Minibinder designs against a Bradyrhizobium RelE/ParE family toxin

The target was a type II toxin-antitoxin system RelE/ParE family toxin from an unclassified Bradyrhizobium.

Target sequence: MMVEYAASARRDLEGIAAYYRIASGAEVAKLASEHLRHVIDLIAKNPRIGRVVAGRPQVRAFVVPNYPYKLFYRERDNATEILRIYHTSRRPF

Starting binder sequence: MSALKELLELQIRIMEGLSESQKSPEIKEVYKKVKEAYKKATGDEVTDEEADLVQNAIELINEARQ

Backbone model:
Amino acid sequence: MMVEYAASARRDLEGIAAYYRIASGAEVAKLASEHLRHVIDLIAKNPRIGRVVAGRPQVRAFVVPNYPYKLFYRERDNATEILRIYHTSRRPF
Amino acid sequence: MSALKELLELQIRIMEGLSESQKSPEIKEVYKKVKEAYKKATGDEVTDEEADLVQNAIELINEARQ
């Protein structure tokens, strides 16, 4: 299934990469970005692997292995749309 | 391999690599459930129970590795 990114999700990804580059260096930032892409690809292969978000039945959330992030996404007819990527200790907006 | 089976396998591998101090009773219990789910998973349709199990395992492992 195709993957689409909301504008806010693209900004979230850029912010995460920038954070790791500043805090831990370019190699760590690259590994984090590659891991997030792999997880997103797994979600696109089977979007039902995430939990349905309470009060938002078309939205699912997926906790990322080994990183403190949660992906929010929804299914569309021909794509999985990535909505947001939040740090697990932060409130979803 | 399906996304579900790939995720289950990943969790199995990570849990087998944990130190004894990281293997809480909760992790030992979820390990058994994840291994059983891996053997039974078809991969074509993921149930809510399977999704919840994967997410619970990931949360427990992330917490143990902090």

All structures and binding changes described here were predicted by computer, and none was measured experimentally.

Design 1. Variant L10F/Q11D/G43F was predicted to lower affinity relative to the starting binder. In binder helix 1, Phe10 kept the leucine's contact with target Pro65 and added Asn66, while Asp11 lost a marginal contact with Pro65. Binder loop residue 43 gave up its backbone hydrogen bond to target Asn46, and binder Ile58 came off target Phe62. These losses may have outweighed a new salt bridge from binder Asp48 to target Arg48.

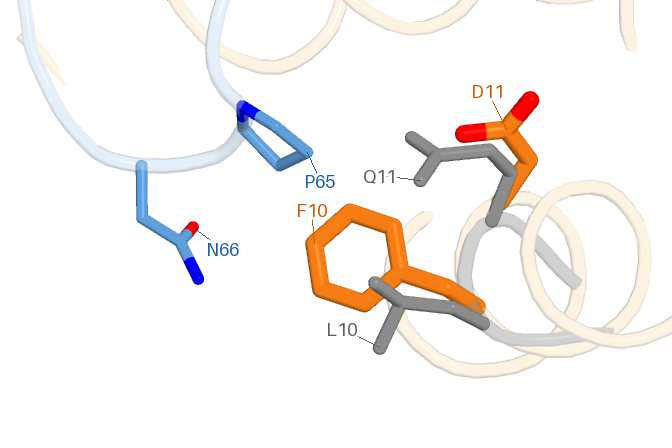
L10F and Q11D near target Pro65 and Asn66, with old side chains gray, new ones orange and target residues blue. Each close-up shows one of several predicted models, with close polar atoms joined by dashes; a bond that most other predictions lack is treated as absent in the text.

Design 2. Predicted binding after L10I, A51G and N56Y was greatly reduced, and the binder could not be placed reliably. Its original leucine had rested on target Pro65, the alanine on Ile49, and the asparagine had hydrogen-bonded to Arg51. Glycine may have both removed a small hydrophobic contact and loosened binder helix 3.

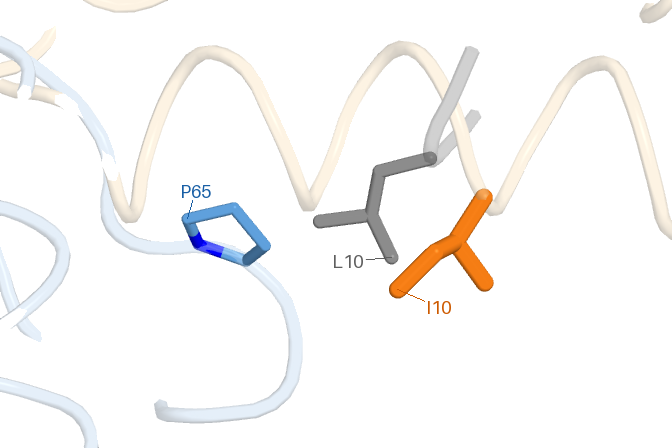
L10I beside target Pro65, overlaid on the earlier design's pose.

Design 3. L4E, E6I and I58M, placed in the starting binder, shifted modelled binding very unfavorably, leaving no dependable pose. Binder Leu4 had grazed target Ile49, and binder Ile58 had covered target Phe62, Val63 and Pro65. Isoleucine at binder position 6 could not reproduce the glutamate's hydrogen bond to target His38 or its salt bridge with Lys45, one possible cause.

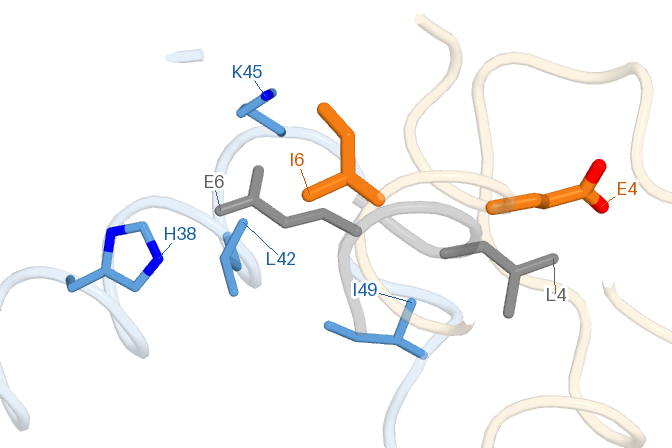
E6I and L4E on the earlier pose, with target His38, Leu42, Lys45 and Ile49.

Design 4. Variant T47S/V54L/Q55N was predicted to be strongly affinity-enhancing. In binder helix 3, Leu54 reached target Phe62, whereas valine had made no lasting contact. Binder Asn55 stayed against target Arg51 and Phe62 and hydrogen-bonded to the backbone of Ile49, where glutamine had bonded to that of Val63. Binder Asp52 and Asn62 added hydrogen bonds to target Arg51 and Tyr67, respectively, while binder loop residue 47 remained off the interface. The shorter amide may have seated the helix better, although its effect was not isolated. All three replacements were carried forward.

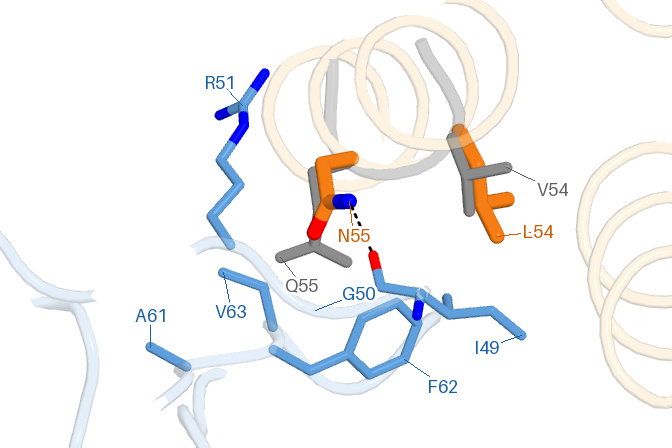
Q55N and V54L with target Ile49, Arg51, Phe62 and Val63.

Design 5. With L7I and D52Q, computed binding fell below that of design 4, the best design so far. Binder Ile7 kept target Leu42 and Phe62 but lost Ile49. Binder Gln52 merely lay against target Arg51, where aspartate had formed a salt bridge and a backbone hydrogen bond. Removing a negative charge beside this arginine plausibly cost more than new hydrogen bonds elsewhere returned.

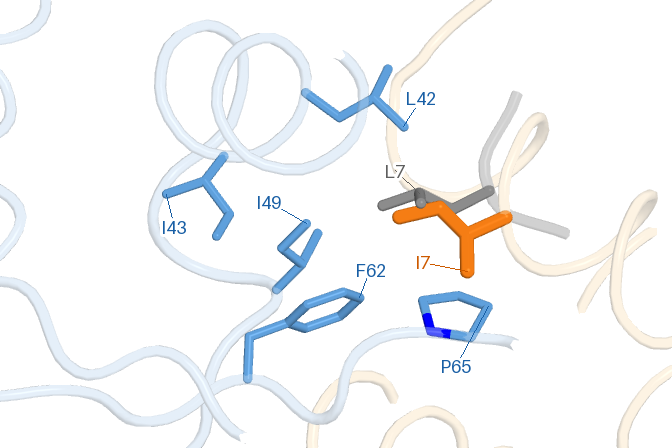
L7I among target Leu42, Ile43, Ile49, Phe62 and Pro65.

Design 6. N56D and R65K, placed in the best design so far, shifted predicted binding favorably. In binder helix 3, Asp56 turned a hydrogen bond with target Arg51 into a salt bridge, and Lys65 preserved the arginine's hydrogen bond to target Asn66. Binder Glu45 settled against target Arg48, though binder Asp52 lost its backbone hydrogen bond. A second carboxylate at target Arg51 seemed the likeliest benefit, but the replacements were not tested separately. Both were carried forward.

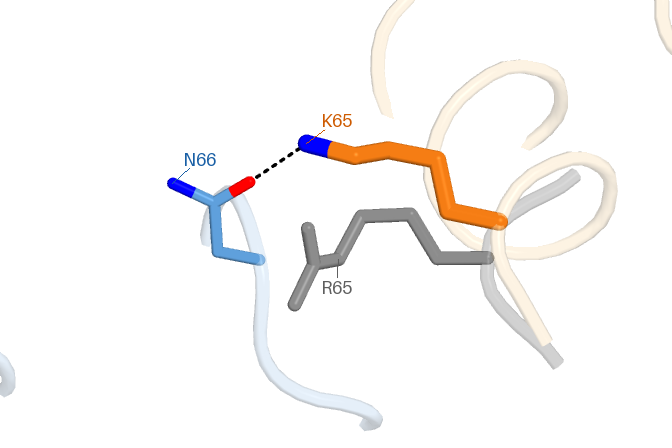
R65K beside target Asn66.

Design 7. Variant L54G/N55D/E59Q was predicted to be strongly affinity-lowering against design 6, and its placement was uncertain. In design 6, binder Asn55 hydrogen-bonded to the target backbone at both Ile49 and Val63, binder Glu59 paired with target Lys70, and binder Leu54 only brushed target Ile49 and Phe62. Aspartate lacks asparagine's side-chain hydrogen-bond donor and glutamine cannot form a salt bridge, so both polar anchors may have suffered.

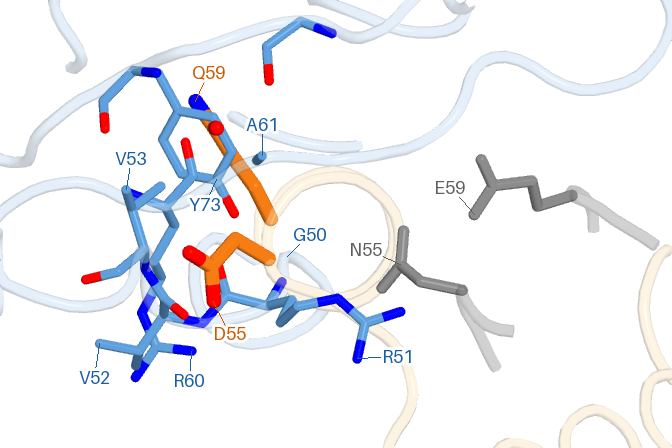
N55D and E59Q on the earlier pose, with target residues including Gly50, Arg51, Arg60 and Ala61.

Design 8. Expected binding after L7W and A51I was much weaker, with no trustworthy complex. Binder Leu7 in helix 1 and Ala51 in helix 3 had both contacted target Ile49, and the leucine also met target Leu42. Enlarging both side chains at once may have overcrowded this hydrophobic patch.

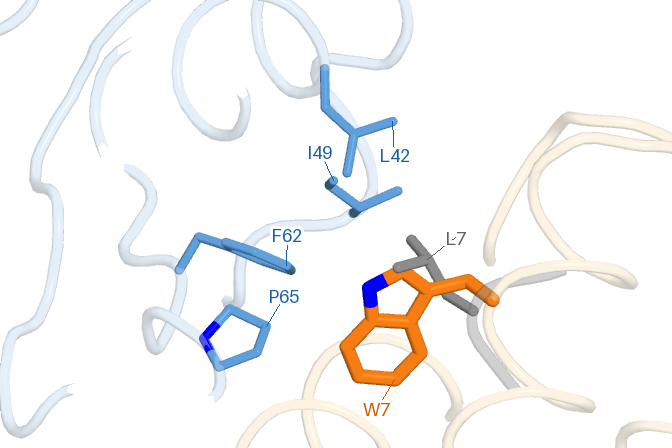
L7W on the earlier pose, with target Leu42, Ile49, Phe62 and Pro65.

Design 9. N55V, D56Y and N62M, introduced into the best design so far, moved predicted binding sharply downward and left the pose unresolved. The binder lost the carboxylate facing target Arg51 and both amides that had bonded to the target backbone, one at Ile49 and Val63, the other at Val64, Asn66 and Tyr67. Hydrophobic side chains presumably could not satisfy those backbone groups.

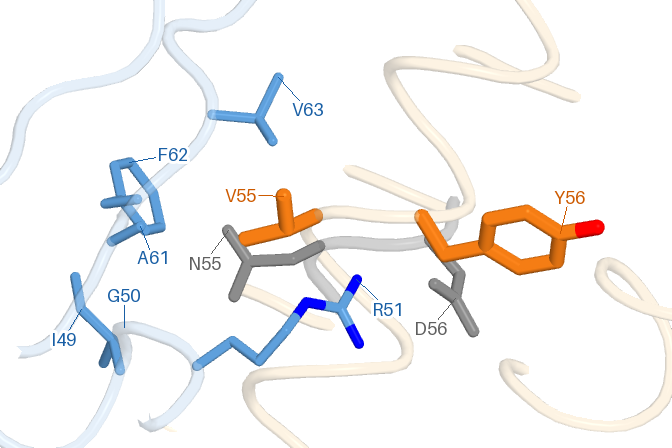
N55V and D56Y on the earlier pose, near target Ile49, Arg51, Phe62 and Val63.

Design 10. Variant D48E/D52E/E59R was modelled as strongly affinity-lowering, and the binder shifted position. Its residue 48 switched salt-bridge partners from target Arg60 to Arg48, while its Glu52 retained target Arg51. Binder Arg59 lost the glutamate's contacts with target Val63 and Lys70, possibly through repulsion from the lysine. Binder Asn55 also lost its bond to the target Val63 backbone.

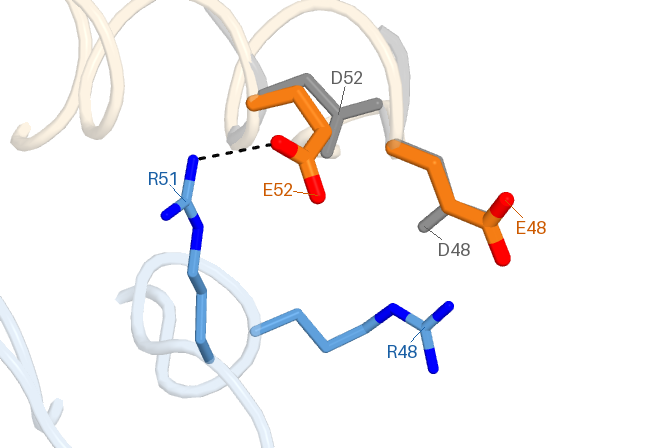
D48E and D52E with target Arg48 and Arg51, the old binder overlaid on the new pose.

Design 11. After E45G, E59F and N62M, predicted binding dropped steeply, and no reliable pose emerged. Binder Glu45 and Glu59 had formed salt bridges with target Arg48 and Lys70, respectively, and binder Asn62 had held the target loop backbone around Asn66. None of the new side chains could supply those interactions, which probably contributed.

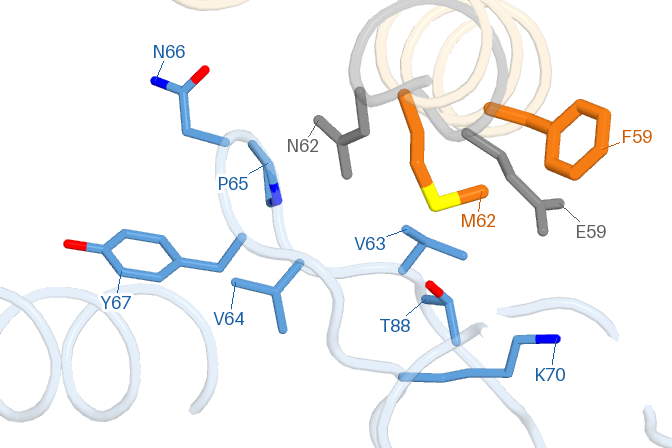
N62M and E59F with target Val63 through Tyr67, Lys70 and Thr88.

Design 12. A3V, L54A and N55E, placed in the best design so far, shifted computed binding very unfavorably, without a credible pose. Binder Ala3 had touched target Asn46, and binder Leu54 had been peripheral. Glutamate at binder position 55, longer than asparagine and charged, seemed poorly suited to the backbone-facing site between target Ile49 and Val63.

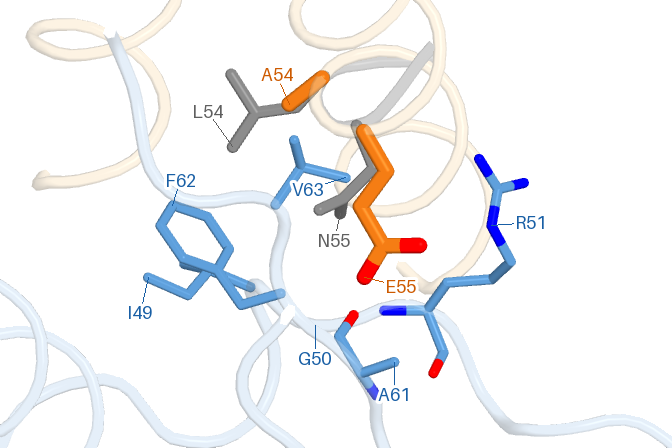
N55E and L54A on the earlier pose, with target Ile49 through Arg51 and Ala61 through Val63.

Design 13. Variant L54E/N62L was predicted to lower affinity greatly, and its binding mode was undefined. Binder Glu54 put a charge where leucine had skimmed the hydrophobic target residues Ile49 and Phe62. Binder Leu62 roughly kept asparagine's shape but lacked the amide that bonded to the target backbone. Either mismatch could have been responsible.

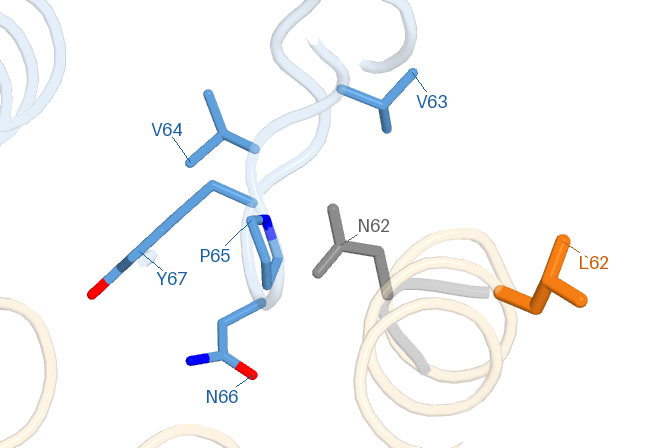
N62L beside target Val63 through Tyr67.

Design 14. Modelled binding after L7K, L54I and I58L was greatly reduced. Binder Lys7 kept target Ile49 but lost Leu42, suggesting that a charged side chain served this hydrophobic patch poorly. Binder Ile54 made fuller contact with target Ile49, and binder Leu58 retained all of the isoleucine's partners. Elsewhere, the salt bridge from binder Glu45 to target Arg48 disappeared.

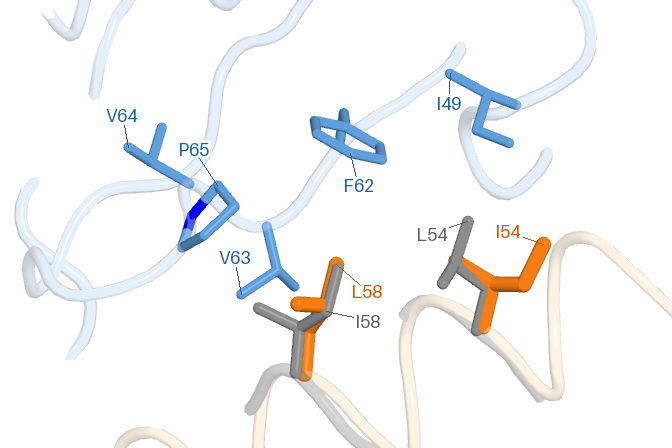
I58L and L54I with target Ile49 and Phe62 through Pro65.

Design 15. V46T, N55I and N62Y, added to the best design so far, weakened expected binding severely and gave no dependable placement. Binder loop residue Val46 had leaned on target Arg48. As in design 9, both of the binder's backbone-binding asparagines were removed, and isoleucine and bulky tyrosine were unlikely to reproduce their hydrogen bonds.

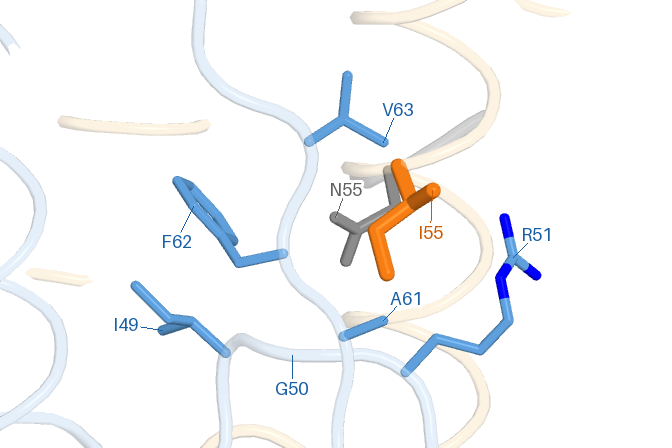
N55I on the earlier pose, near target Ile49, Arg51, Phe62 and Val63.

Design 16. Variant N55Q/I58F/E59H was computed to be strongly affinity-lowering. Binder Gln55 bonded to the target backbone at Val63 but no longer at Ile49. Binder Phe58 covered the same residues as isoleucine, while binder His59 lost the salt bridge to target Lys70 and scarcely reached Val63. The bridge from binder Asp48 to target Arg60 also opened, so several polar losses may have added up.

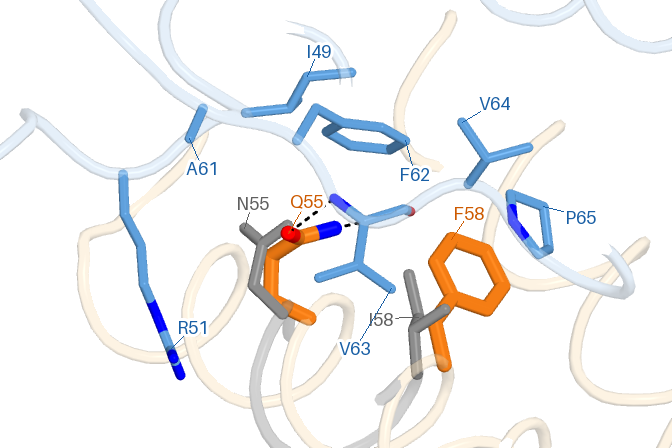
N55Q and I58F with target Ile49, Arg51 and Ala61 through Pro65.

Design 17. Predicted binding after E45K and N55Q was reduced. Lys45 in the binder loop made no lasting contact where glutamate had paired with target Arg48, consistent with like charges repelling. Binder Gln55 again missed the target Ile49 backbone. Binder helix 1 gained contacts with target His38 and Leu42, apparently without compensating.

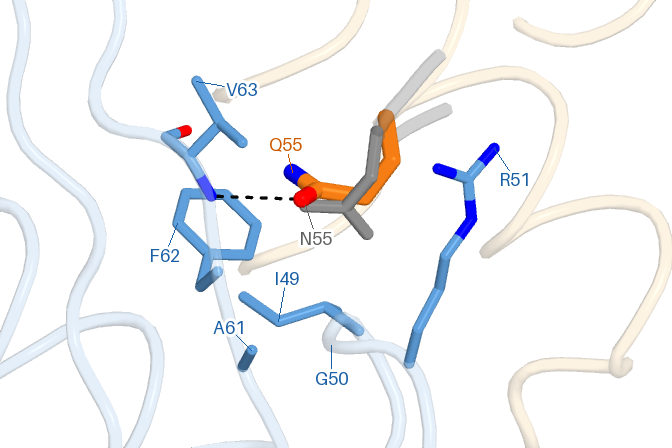
N55Q with target Ile49 through Arg51 and Ala61 through Val63.

Design 18. E45Q, A51I and K65A, placed in the best design so far, shifted modelled binding very unfavorably. Binder Ile51 extended the alanine's contact with target Ile49 to Arg48 and Arg51. However, binder Gln45 lost the salt bridge to target Arg48, binder Ala65 lost the hydrogen bond to target Asn66, and binder Leu7 left target Ile49. The extra bulk may have displaced neighboring contacts.

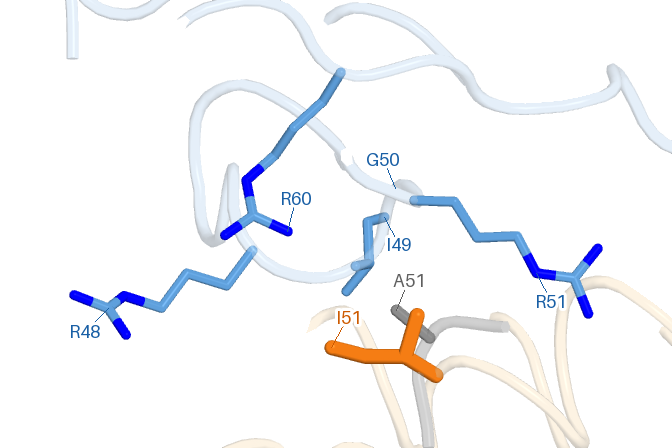
A51I with target Arg48 through Arg51 and Arg60.

Design 19. Variant L54V/N55Q/D56N, which restored three starting residues, was predicted to be strongly affinity-lowering. On the binder, Val54 fell out of contact, Gln55 lost the bond to the target Ile49 backbone, and Asn56 offered target Arg51 a hydrogen bond instead of a salt bridge. Binder Glu45 also parted from target Arg48. This supported the joint value of the earlier helix 3 replacements without separating them.

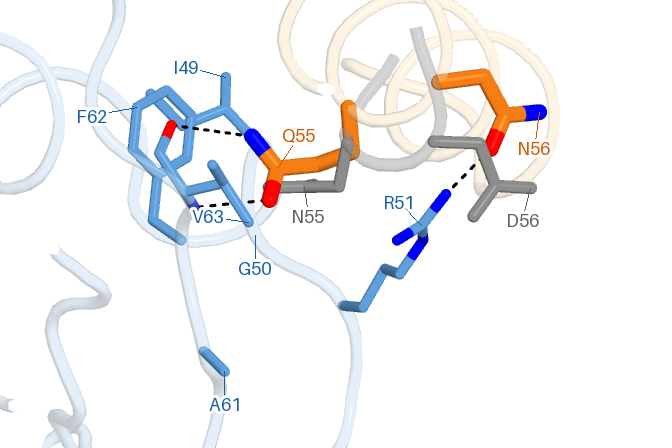
N55Q and D56N near target Ile49, Arg51, Phe62 and Val63.

Design 6 was the best overall, carrying T47S, V54L, Q55N, N56D and R65K. Its interface was modelled with confidence, and its predicted binding was far better than that of the starting binder.

Final binder sequence: MSALKELLELQIRIMEGLSESQKSPEIKEVYKKVKEAYKKATGDEVSDEEADLLNDAIELINEAKQ

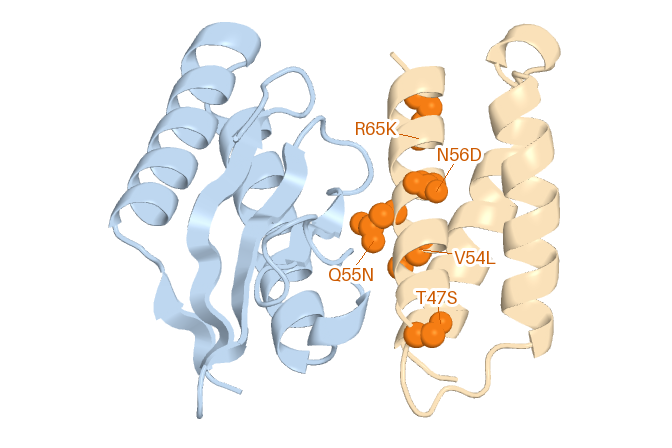
The final complex, with the target pale blue, the binder pale orange and side chains that differ from the start as orange spheres.

The predictions favored an interface carried mainly by binder helix 3, with asparagines at positions 55 and 62 hydrogen-bonding to the target backbone. Around them, they favored acidic binder residues facing the target's positive charges: Glu45 for Arg48, Asp48 for Arg60, Asp52 and Asp56 for Arg51, and Glu59 for Lys70. Modestly sized hydrophobic side chains completed the fit, with binder Leu7 on target Leu42 and Ile49, binder Ala51 on target Ile49, and binder Ile58 across target Phe62, Val63 and Pro65. Binder Lys65 supplied a hydrogen bond to target Asn66.

Because replacements always came in groups, these preferences remained inferences. The predictions disfavored designs that replaced either asparagine, neutralized or reversed the acidic residues, put a charge at binder position 7, or added bulk at binder positions 7, 51 or 58.